The target was a Knr4/Smi1-like domain-containing protein from Alteromonadales.

Target sequence: MIKLLPTEYKEYLEFTKIYYGETSLDNADYFDLEPLHSIQELNDDIKINEYVPGFIAFASNGGGEIYAFNPAGEIFLLPLIGMANDTAIKVADSWQHFLNHVVST

Starting antibody Fv, numbered sequentially along each chain: VH: EVKLVESGGGLVQPGGSLRLACATSGFTFEDDYMSWVRQPPGKALEWLGFIRRKFTRDTTEYSASVKGRFTISRDNSQSSLYLQMNTLRAEDSATYYCAREWWNFKSFNDYWGQGTLVTVSA VL: DIVMTQSPSSLAVSAGEKVTMNCKSSQSLLFSPKGNNFLAWYQQKPGQSPKLLIYWASTRQSGVPDRFTGSGSGTDFALTISSVQAEDLAVYYCKQHRGLSTFGGGTKLEIK

Modelled complex:
């Protein structure tokens, strides 16, 4: 499952080791990035392949929402309860787009 | 300075309907999830459901006890939350609270209204 | 639904005593990859609305006195009041938000 993550995301996480921050993407929100060694466990725990096949979750906002990449590397916000394709909301075009809106770490 | 004020409670007969409102101020209402919680006299708190924020399209989830009978809605332009209660039963008699619901690291049920009493009796 | 069981249902103690009340969930509340437990404690004084005391099992809400301590993980949680004060007269509820939220039945604390 780690191989499905965008290369730029894996490089960011390995280089910076910064896991927590805030973003200004259309709202104030928070993110807590999953360590790479735990990505499989996260996606199994939330049953992502059952509800939204093709997505890979990589973070949460500390509550009821999960950040995930689609197969094209676009970033979506998924509700933990009621996760489905029609409840998924696109929040960024790429990891770099997401990073450009990080306002604090 | 966050304020939540419920209204619309009262006496209603079994099988009737009632609409509760929650007027809010002091925060950006459309950015938060909101919930309804009830408490029958002398009994425990019961969570009823929540409505998601505007960004996630105001979608709702309900407890099994009220699903299909109760509807949560919001008017983001008026910073107001609503609970439509249909097919009311005696066991729905309770004080009804609105509250901010969690959606991130800082959005827990940290602000509650003072409640509005609903009594369902013949 | 995740069932929350609180014990004892009530207790009475003298001011200054230490009390511990328990909350057990039917499923793990641990969000394993993050290590956070999706459990909160609320205080409801007579005639008042509930007030958040503890979130993530052990983190005190702003303004909550240090005598309140949340502990536990997974399915077993506790709220401890190290030196009970007269103003602590209340019913205490645990609530999970790992799934659709559910409250425990409450623990009523009385001061002798």
């Amino acid at each position: 499952m780690i191989k499905l993550l965008p290369t730029e995301y894996k490089e960011y996480l390995e280089f910076t080791k910064i896991y927590y921050g805030e973003t200004s993407l259309d709202n104030a929100d928070y993110f807590d990035l999953e360590p790479l060694h735990s990505i499989q466990e996260l996606n199994d725990d939330i049953k992502i392949n059952e509800y939204v096949p093709g997505f890979i979750a990589f973070a949460s906002n500390g509550g009821g929402e999960i950040y995930a990449f689609n197969p094209a590397g676009e970033i979506f916000l998924l509700p933990l309860i009621g996760m489905a394709n029609d409840t998924a909301i696109k929040v960024a075009d790429s990891w770099q787009h997401f990073l450009n809106h990080v306002v604090s770490t | 300075e966050v304020k939540l004020v419920e209204s619309g409670g009262g006496l209603v007969q079994p099988g009737g309907s009632l609409r509760l409102a929650c007027a809010t101020s002091g925060f950006t209402f459309e950015d938060d999830y909101m919930s309804w919680v009830r408490q029958p006299p002398g009994k425990a708190l019961e969570w009823l459901g929540f409505i998601r924020r505007k960004f996630t399209r105001d979608t709702t989830e309900y407890s099994a006890s009220v699903k299909g009978r109760f509807t949560i809605s919001r008017d983001n332009s008026q910073s107001s939350l609503y609970l439509q209660m249909n097919t009311l039963r005696a066991e729905d008699s309770a004080t009804y609270y609105c509250a901010r619901e969690w959606w991130n690291f800082k959005s827990f049920n940290d602000y509650w209204g003072q409640g509005t009493l609903v009594t369902v009796s013949a | 639904d995740i069932v929350m069981t609180q014990s004892p249902s009530s207790l009475a103690v003298s001011a200054g005593e230490k009390v511990t009340m328990n909350c057990k969930s039917s499923q793990s509340l641990l969000f394993s990859p993050k290590g956070n437990n999706f459990l909160a404690w609320y205080q409801q004084k007579p005639g008042q609305s509930p007030k958040l005391l503890i979130y993530w099992a052990s983190t005190r809400q702003s303004g909550v006195p240090d005598r309140f301590t949340g502990s536990g993980s997974g399915t077993d949680f506790a709220l401890t009041i190290s030196s009970v004060q007269a103003e602590d007269l209340a019913v205490y509820y645990c609530k999970q938000h790992r799934g659709l939220s559910t409250f425990g039945g409450g623990t009523k604390l009385e001061i002798k």

Every structure and outcome here was computed, with no assay behind it.

## Design 1: heavy N104->F

Heavy N104, in CDR-H3, rested against target Y30 and N61. The model said phenylalanine weakened the interface. The ring traded Y30 for target G63, and heavy W103 lost its backbone hydrogen bond to target N61. The extra bulk may have unsettled the loop.

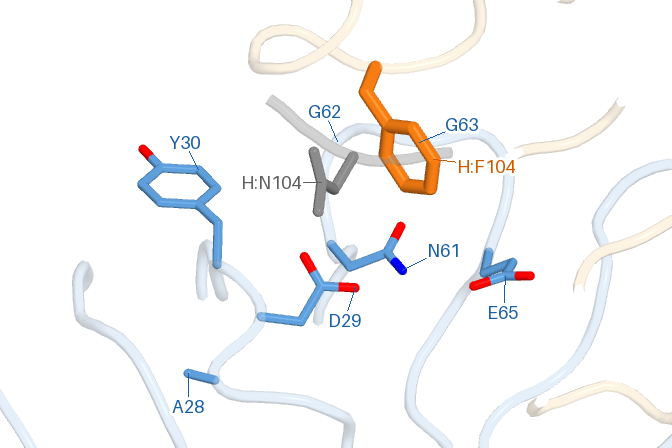
Heavy N104->F near target Y30, N61 and G63, with the old side chain gray, the new one orange and the target blue. Here and below, any dashes link polar atoms that lie close in one sampled model; the text follows the consensus of the predictions, so the two can differ.

## Design 2: light G99->P

Light G99, in CDR-L3, only grazed target I81. Proline was predicted to reduce affinity sharply. The complex could not be modelled reliably, but proline restricts the backbone and probably distorted this loop.

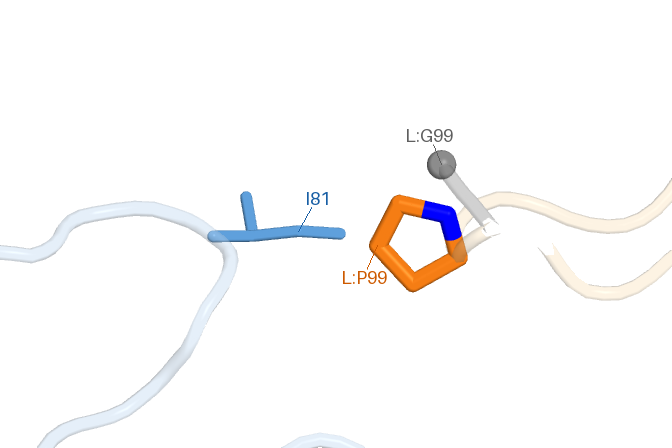
Light G99->P beside target I81.

## Design 3: light G99->T

The same glycine, just brushing target I81, next became threonine. Relative to the baseline, predicted binding was about unchanged. Threonine also barely reached I81, suggesting room for a side chain but little for it to gain.

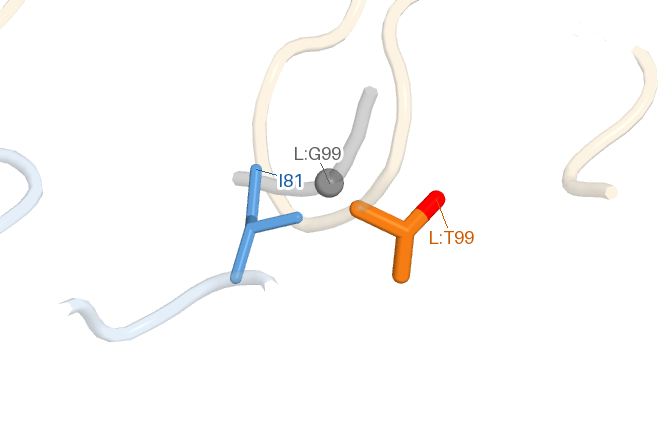
Light G99->T beside target I81.

## Design 4: light F31->W

Light F31, in CDR-L1, lay against target L42, S60 and I66. Tryptophan was a large predicted impairment. It kept those partners and added target L80, while light K34 stopped packing against target D32. The contacts hardly explain the drop, though the larger ring may have crowded the site.

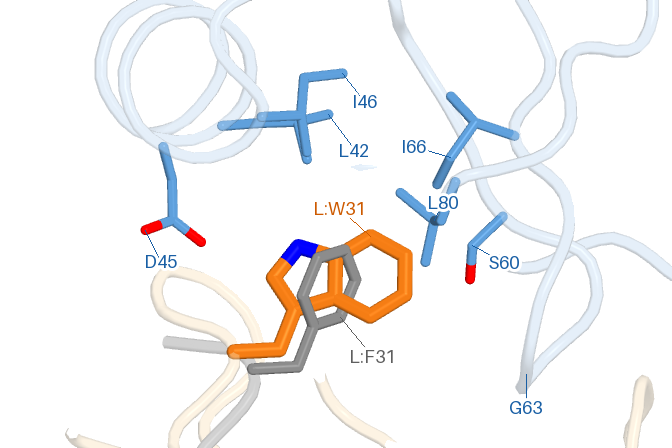
Light F31->W among target L42, S60, I66 and L80.

## Design 5: heavy F55->R

Heavy F55, in CDR-H2, covered target D26, L77, I89 and V91. The model said arginine greatly weakened the interface. No reliable pose emerged, and a charged side chain was probably a poor match for this mostly hydrophobic patch.

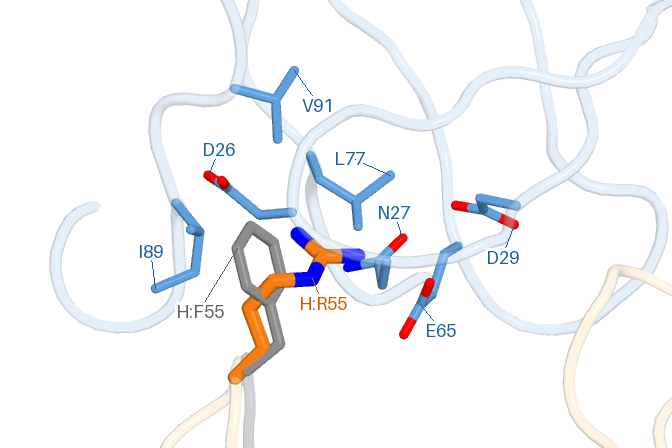
Heavy F55->R, laid onto the earlier design's pose, near target D26, L77, I89 and V91.

## Design 6: heavy F105->Y

Heavy F105, in CDR-H3, touched target Y20, Y30, D32, N61 and G62, with a backbone hydrogen bond to N61. Tyrosine was a strongly affinity-reducing substitution in the prediction. It kept that bond but packed only against Y30 and G62. The added hydroxyl may have been hard to accommodate.

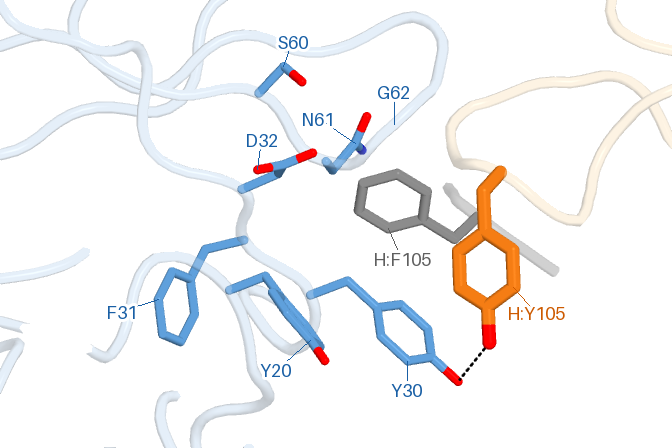
Heavy F105->Y near target Y20, Y30, D32, N61 and G62.

## Design 7: light P33->S

Light P33, in CDR-L1, sat against target E34, E41 and L42. With serine, predicted binding improved, and this design became the baseline. Serine gave up that packing and hydrogen-bonded to E34. A small polar residue probably suited the acidic surroundings better, and may also have relaxed the loop.

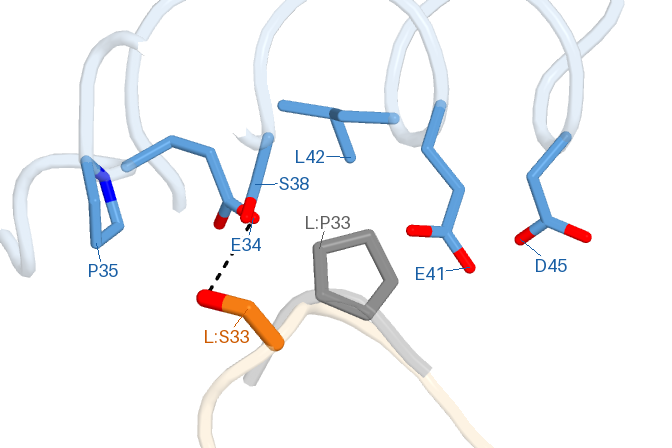
Light P33->S near target E34, E41 and L42.

## Design 8: heavy R53->H

Heavy R53, in CDR-H2, formed salt bridges with target D29 and E65 and a hydrogen bond to the target N27 backbone. Histidine was a probable impairment, and a large one. Only a hydrogen bond to E65 remained. Shorter and mostly uncharged, histidine likely could not bridge both acids.

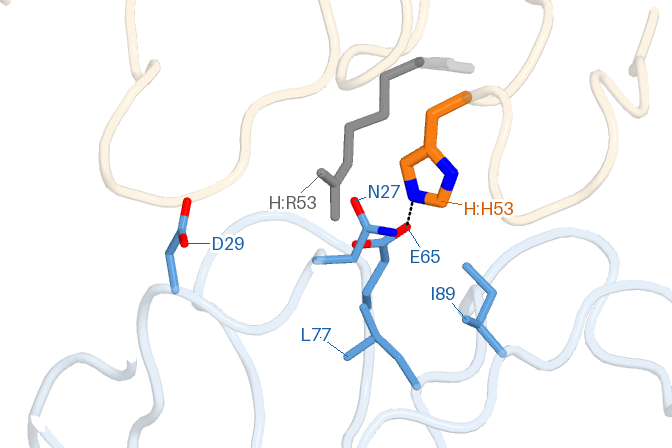
Heavy R53->H near target N27, D29 and E65.

## Design 9: heavy F55->L

In the new baseline, heavy F55 contacted target D26, N27, L77, I89 and V91. The model said leucine weakened the interface. It only skimmed D26, N27 and I89 and lost the other two. Hydrophobicity alone was apparently not enough without the ring's reach.

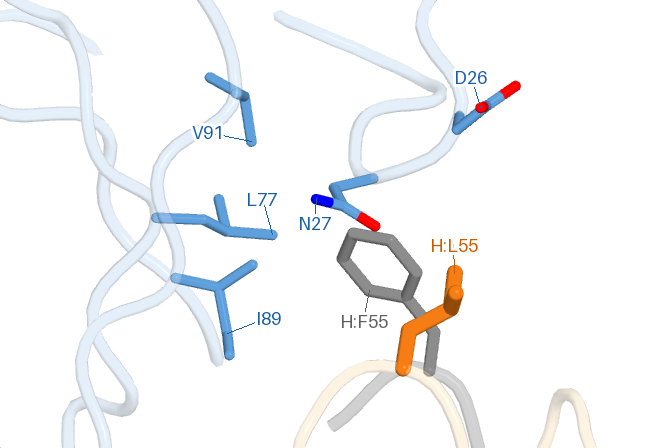
Heavy F55->L near target D26, N27, L77, I89 and V91.

## Design 10: heavy K106->R

Heavy K106, in CDR-H3, leaned on target Y30. Arginine was predicted to be affinity-neutral and was not kept. It preserved both the charge and the Y30 contact, which probably made the two interchangeable.

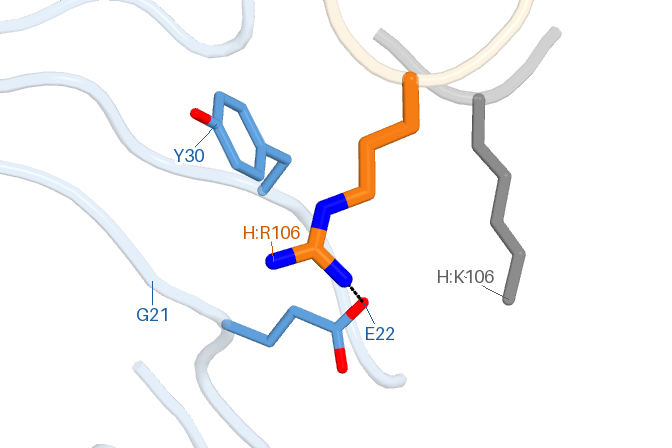
Heavy K106->R beside target Y30.

## Design 11: heavy T56->L

Heavy T56, in CDR-H2, touched target I89. With leucine, computed binding improved, and the substitution joined light P33->S in the baseline. Leucine held I89 and also reached target E65, while heavy W103 gained contact with target D29. The larger nonpolar side chain plausibly extended the hydrophobic cover beside heavy F55.

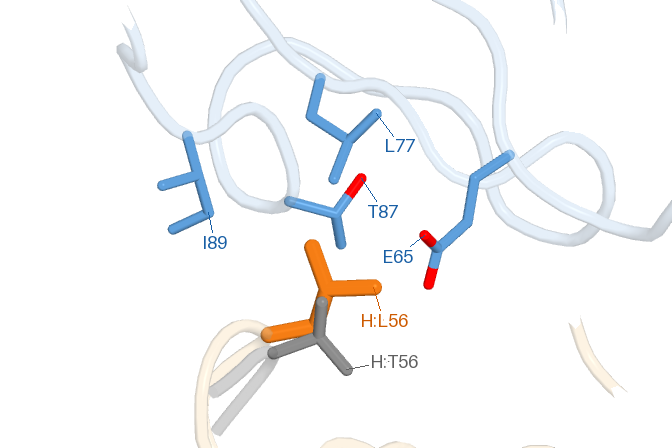
Heavy T56->L near target E65 and I89.

## Design 12: heavy N104->H

Heavy N104 now packed only against target N61. Histidine was a probable impairment. It turned to target D29 and hydrogen-bonded there, but heavy W103 lost its bond to N61 and its packing on target E65. Like phenylalanine, this ring may have been too bulky for the loop.

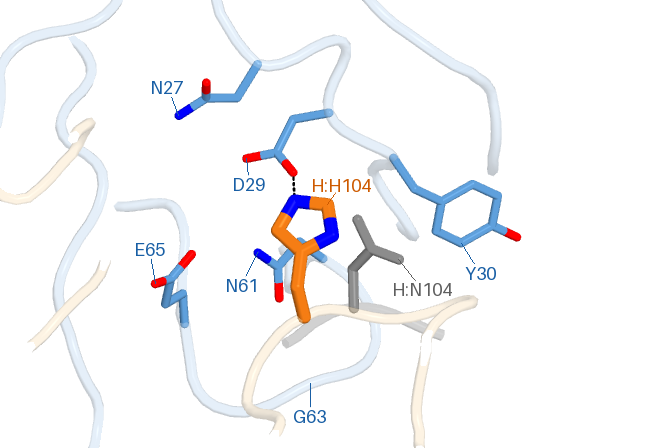
Heavy N104->H near target D29, N61 and E65.

## Design 13: light F31->V

Light F31 nestled among target L42, S60, I66 and L80. The model said valine weakened the interface. It made only glancing contacts, and light R98 lost its salt bridge to target D45. With both a larger and a smaller residue faring worse, the site seemed sized for phenylalanine.

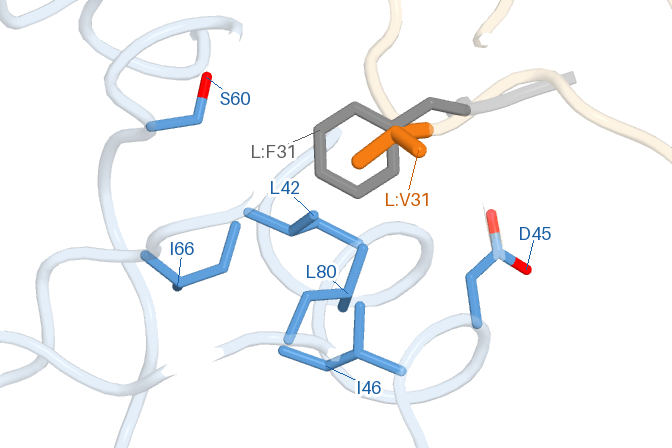
Light F31->V near target L42, D45, I66 and L80.

## Design 14: heavy R52->Y

Heavy R52, in CDR-H2, lay on target P79 and hydrogen-bonded to the target I81 backbone. Tyrosine was predicted to reduce affinity substantially. It kept both interactions, so they do not explain the result. Losing a positive charge near an acidic target may have mattered, as may the loss of heavy R53's salt bridge to target D29.

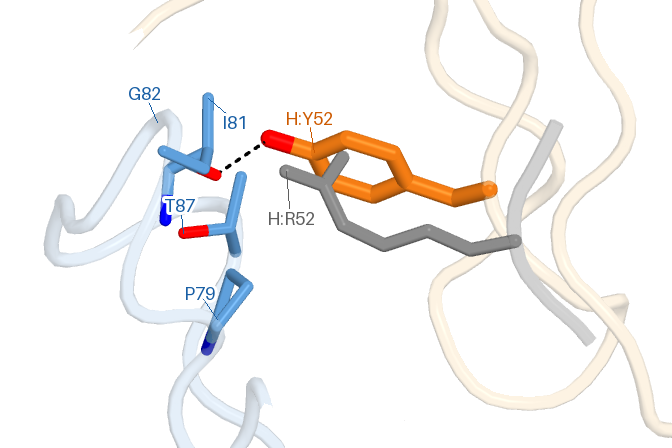
Heavy R52->Y near target P79 and I81.

## Design 15: heavy L56->Y

Heavy L56 packed against target E65 and I89. With tyrosine, predicted binding stayed about level, so leucine remained. The ring added target L77, P79 and T87, plus a hydrogen bond to the L77 backbone. Those gains were perhaps offset by losses nearby, including heavy R53's salt bridge to target D29.

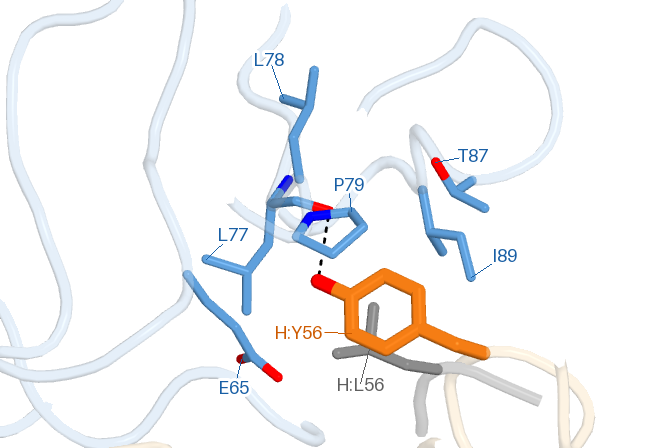
Heavy L56->Y among target E65, L77, P79, T87 and I89.

## Design 16: heavy F105->W

Heavy F105 contacted target Y30, D32, N61 and G62. Tryptophan was a probable wash. It retained Y30, G62 and the backbone bond to N61, just as tyrosine had on an earlier baseline. Those contacts cannot explain the different outcomes, which hints that tyrosine's hydroxyl mattered more than ring size.

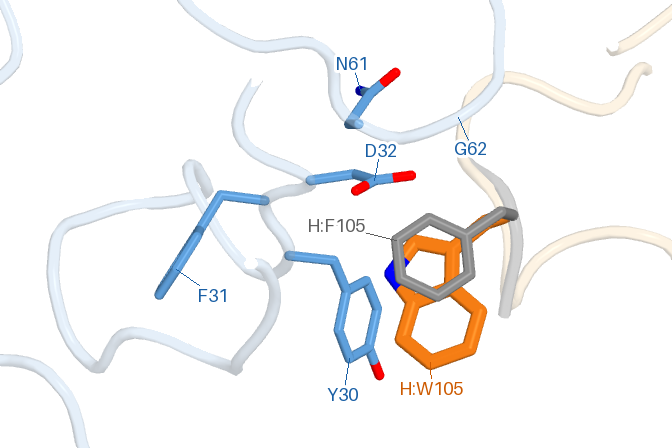
Heavy F105->W near target Y30, D32, N61 and G62.

## Design 17: heavy W102->Y

Heavy W102, in CDR-H3, rested on target G63. The model said tyrosine left the interface about as strong. It hydrogen-bonded to target D29 and N61 and touched E65, while heavy W103 lost its backbone bonds to target N61 and G64. The exchange apparently balanced out, and tryptophan stayed.

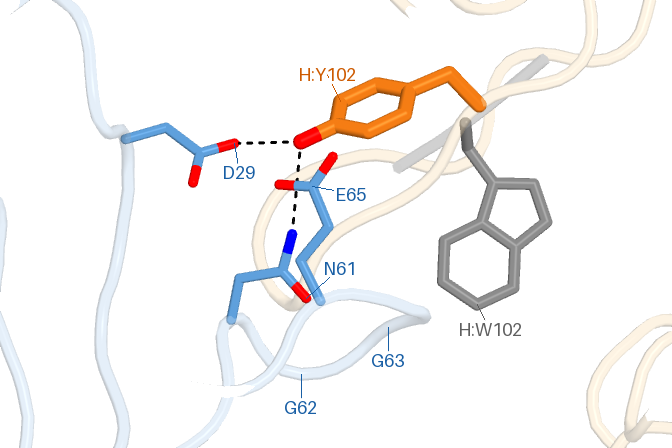
Heavy W102->Y near target D29, N61, G63 and E65.

## Design 18: heavy K106->R

Heavy K106, still against target Y30, was replaced with arginine on the newer baseline. The substitution was again affinity-neutral in the prediction. Arginine added a hydrogen bond to Y30, but heavy W103 lost its two backbone bonds, possibly cancelling the benefit.

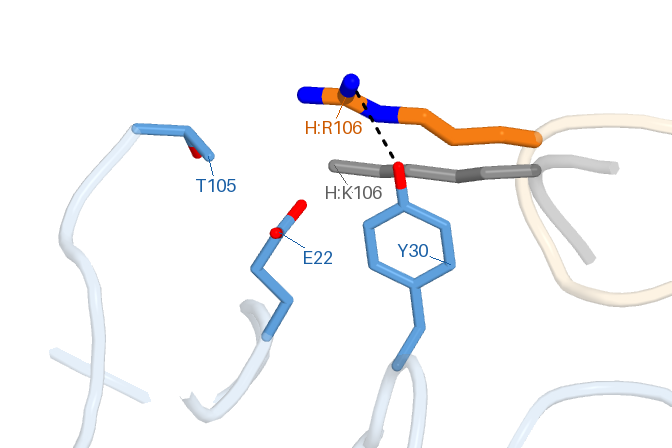
Heavy K106->R beside target Y30.

## The resulting design

The best was design 11, which carried light P33->S and heavy T56->L. Its interface was modelled with confidence, and it was predicted to bind far better than the starting antibody.

Final sequence: VH: EVKLVESGGGLVQPGGSLRLACATSGFTFEDDYMSWVRQPPGKALEWLGFIRRKFLRDTTEYSASVKGRFTISRDNSQSSLYLQMNTLRAEDSATYYCAREWWNFKSFNDYWGQGTLVTVSA VL: DIVMTQSPSSLAVSAGEKVTMNCKSSQSLLFSSKGNNFLAWYQQKPGQSPKLLIYWASTRQSGVPDRFTGSGSGTDFALTISSVQAEDLAVYYCKQHRGLSTFGGGTKLEIK

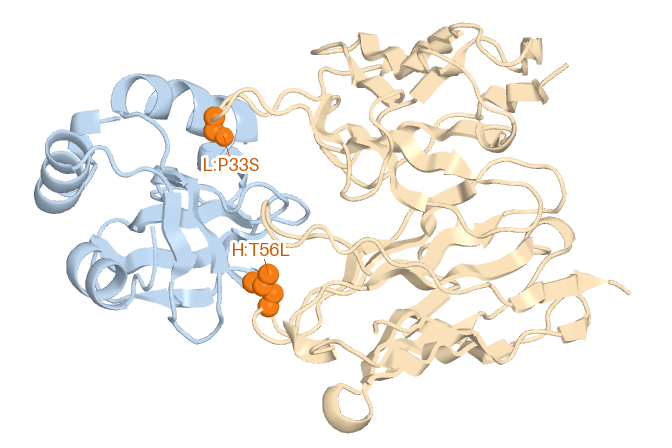
The final complex, with the target pale blue, the binder pale orange and the side chains that differ from the start as orange spheres.

## What this target wants

The predictions favored phenylalanine on two hydrophobic patches: heavy 55 over target L77, I89 and V91, and light 31 among target L42, I66 and L80. Next to the first, heavy 56 suited a large residue, leucine or tyrosine. Near the second, light 33 did better with serine than proline.

They also favored arginine at heavy 53, bridging target D29 and E65, and at heavy 52, beside target P79 and I81. Light K34 and R98 paired with target D32 and D45, though neither was varied. In CDR-H3, the model preferred asparagine at heavy 104 and phenylalanine or tryptophan at 105, and it accepted tryptophan or tyrosine at 102 and lysine or arginine at 106.

The predictions argued against arginine or leucine at heavy 55, resizing light 31, replacing heavy R52 or R53, rings at heavy 104, tyrosine at heavy 105 and proline at light 99. Extra contacts alone were a poor guide, since they often came at a neighbor's expense.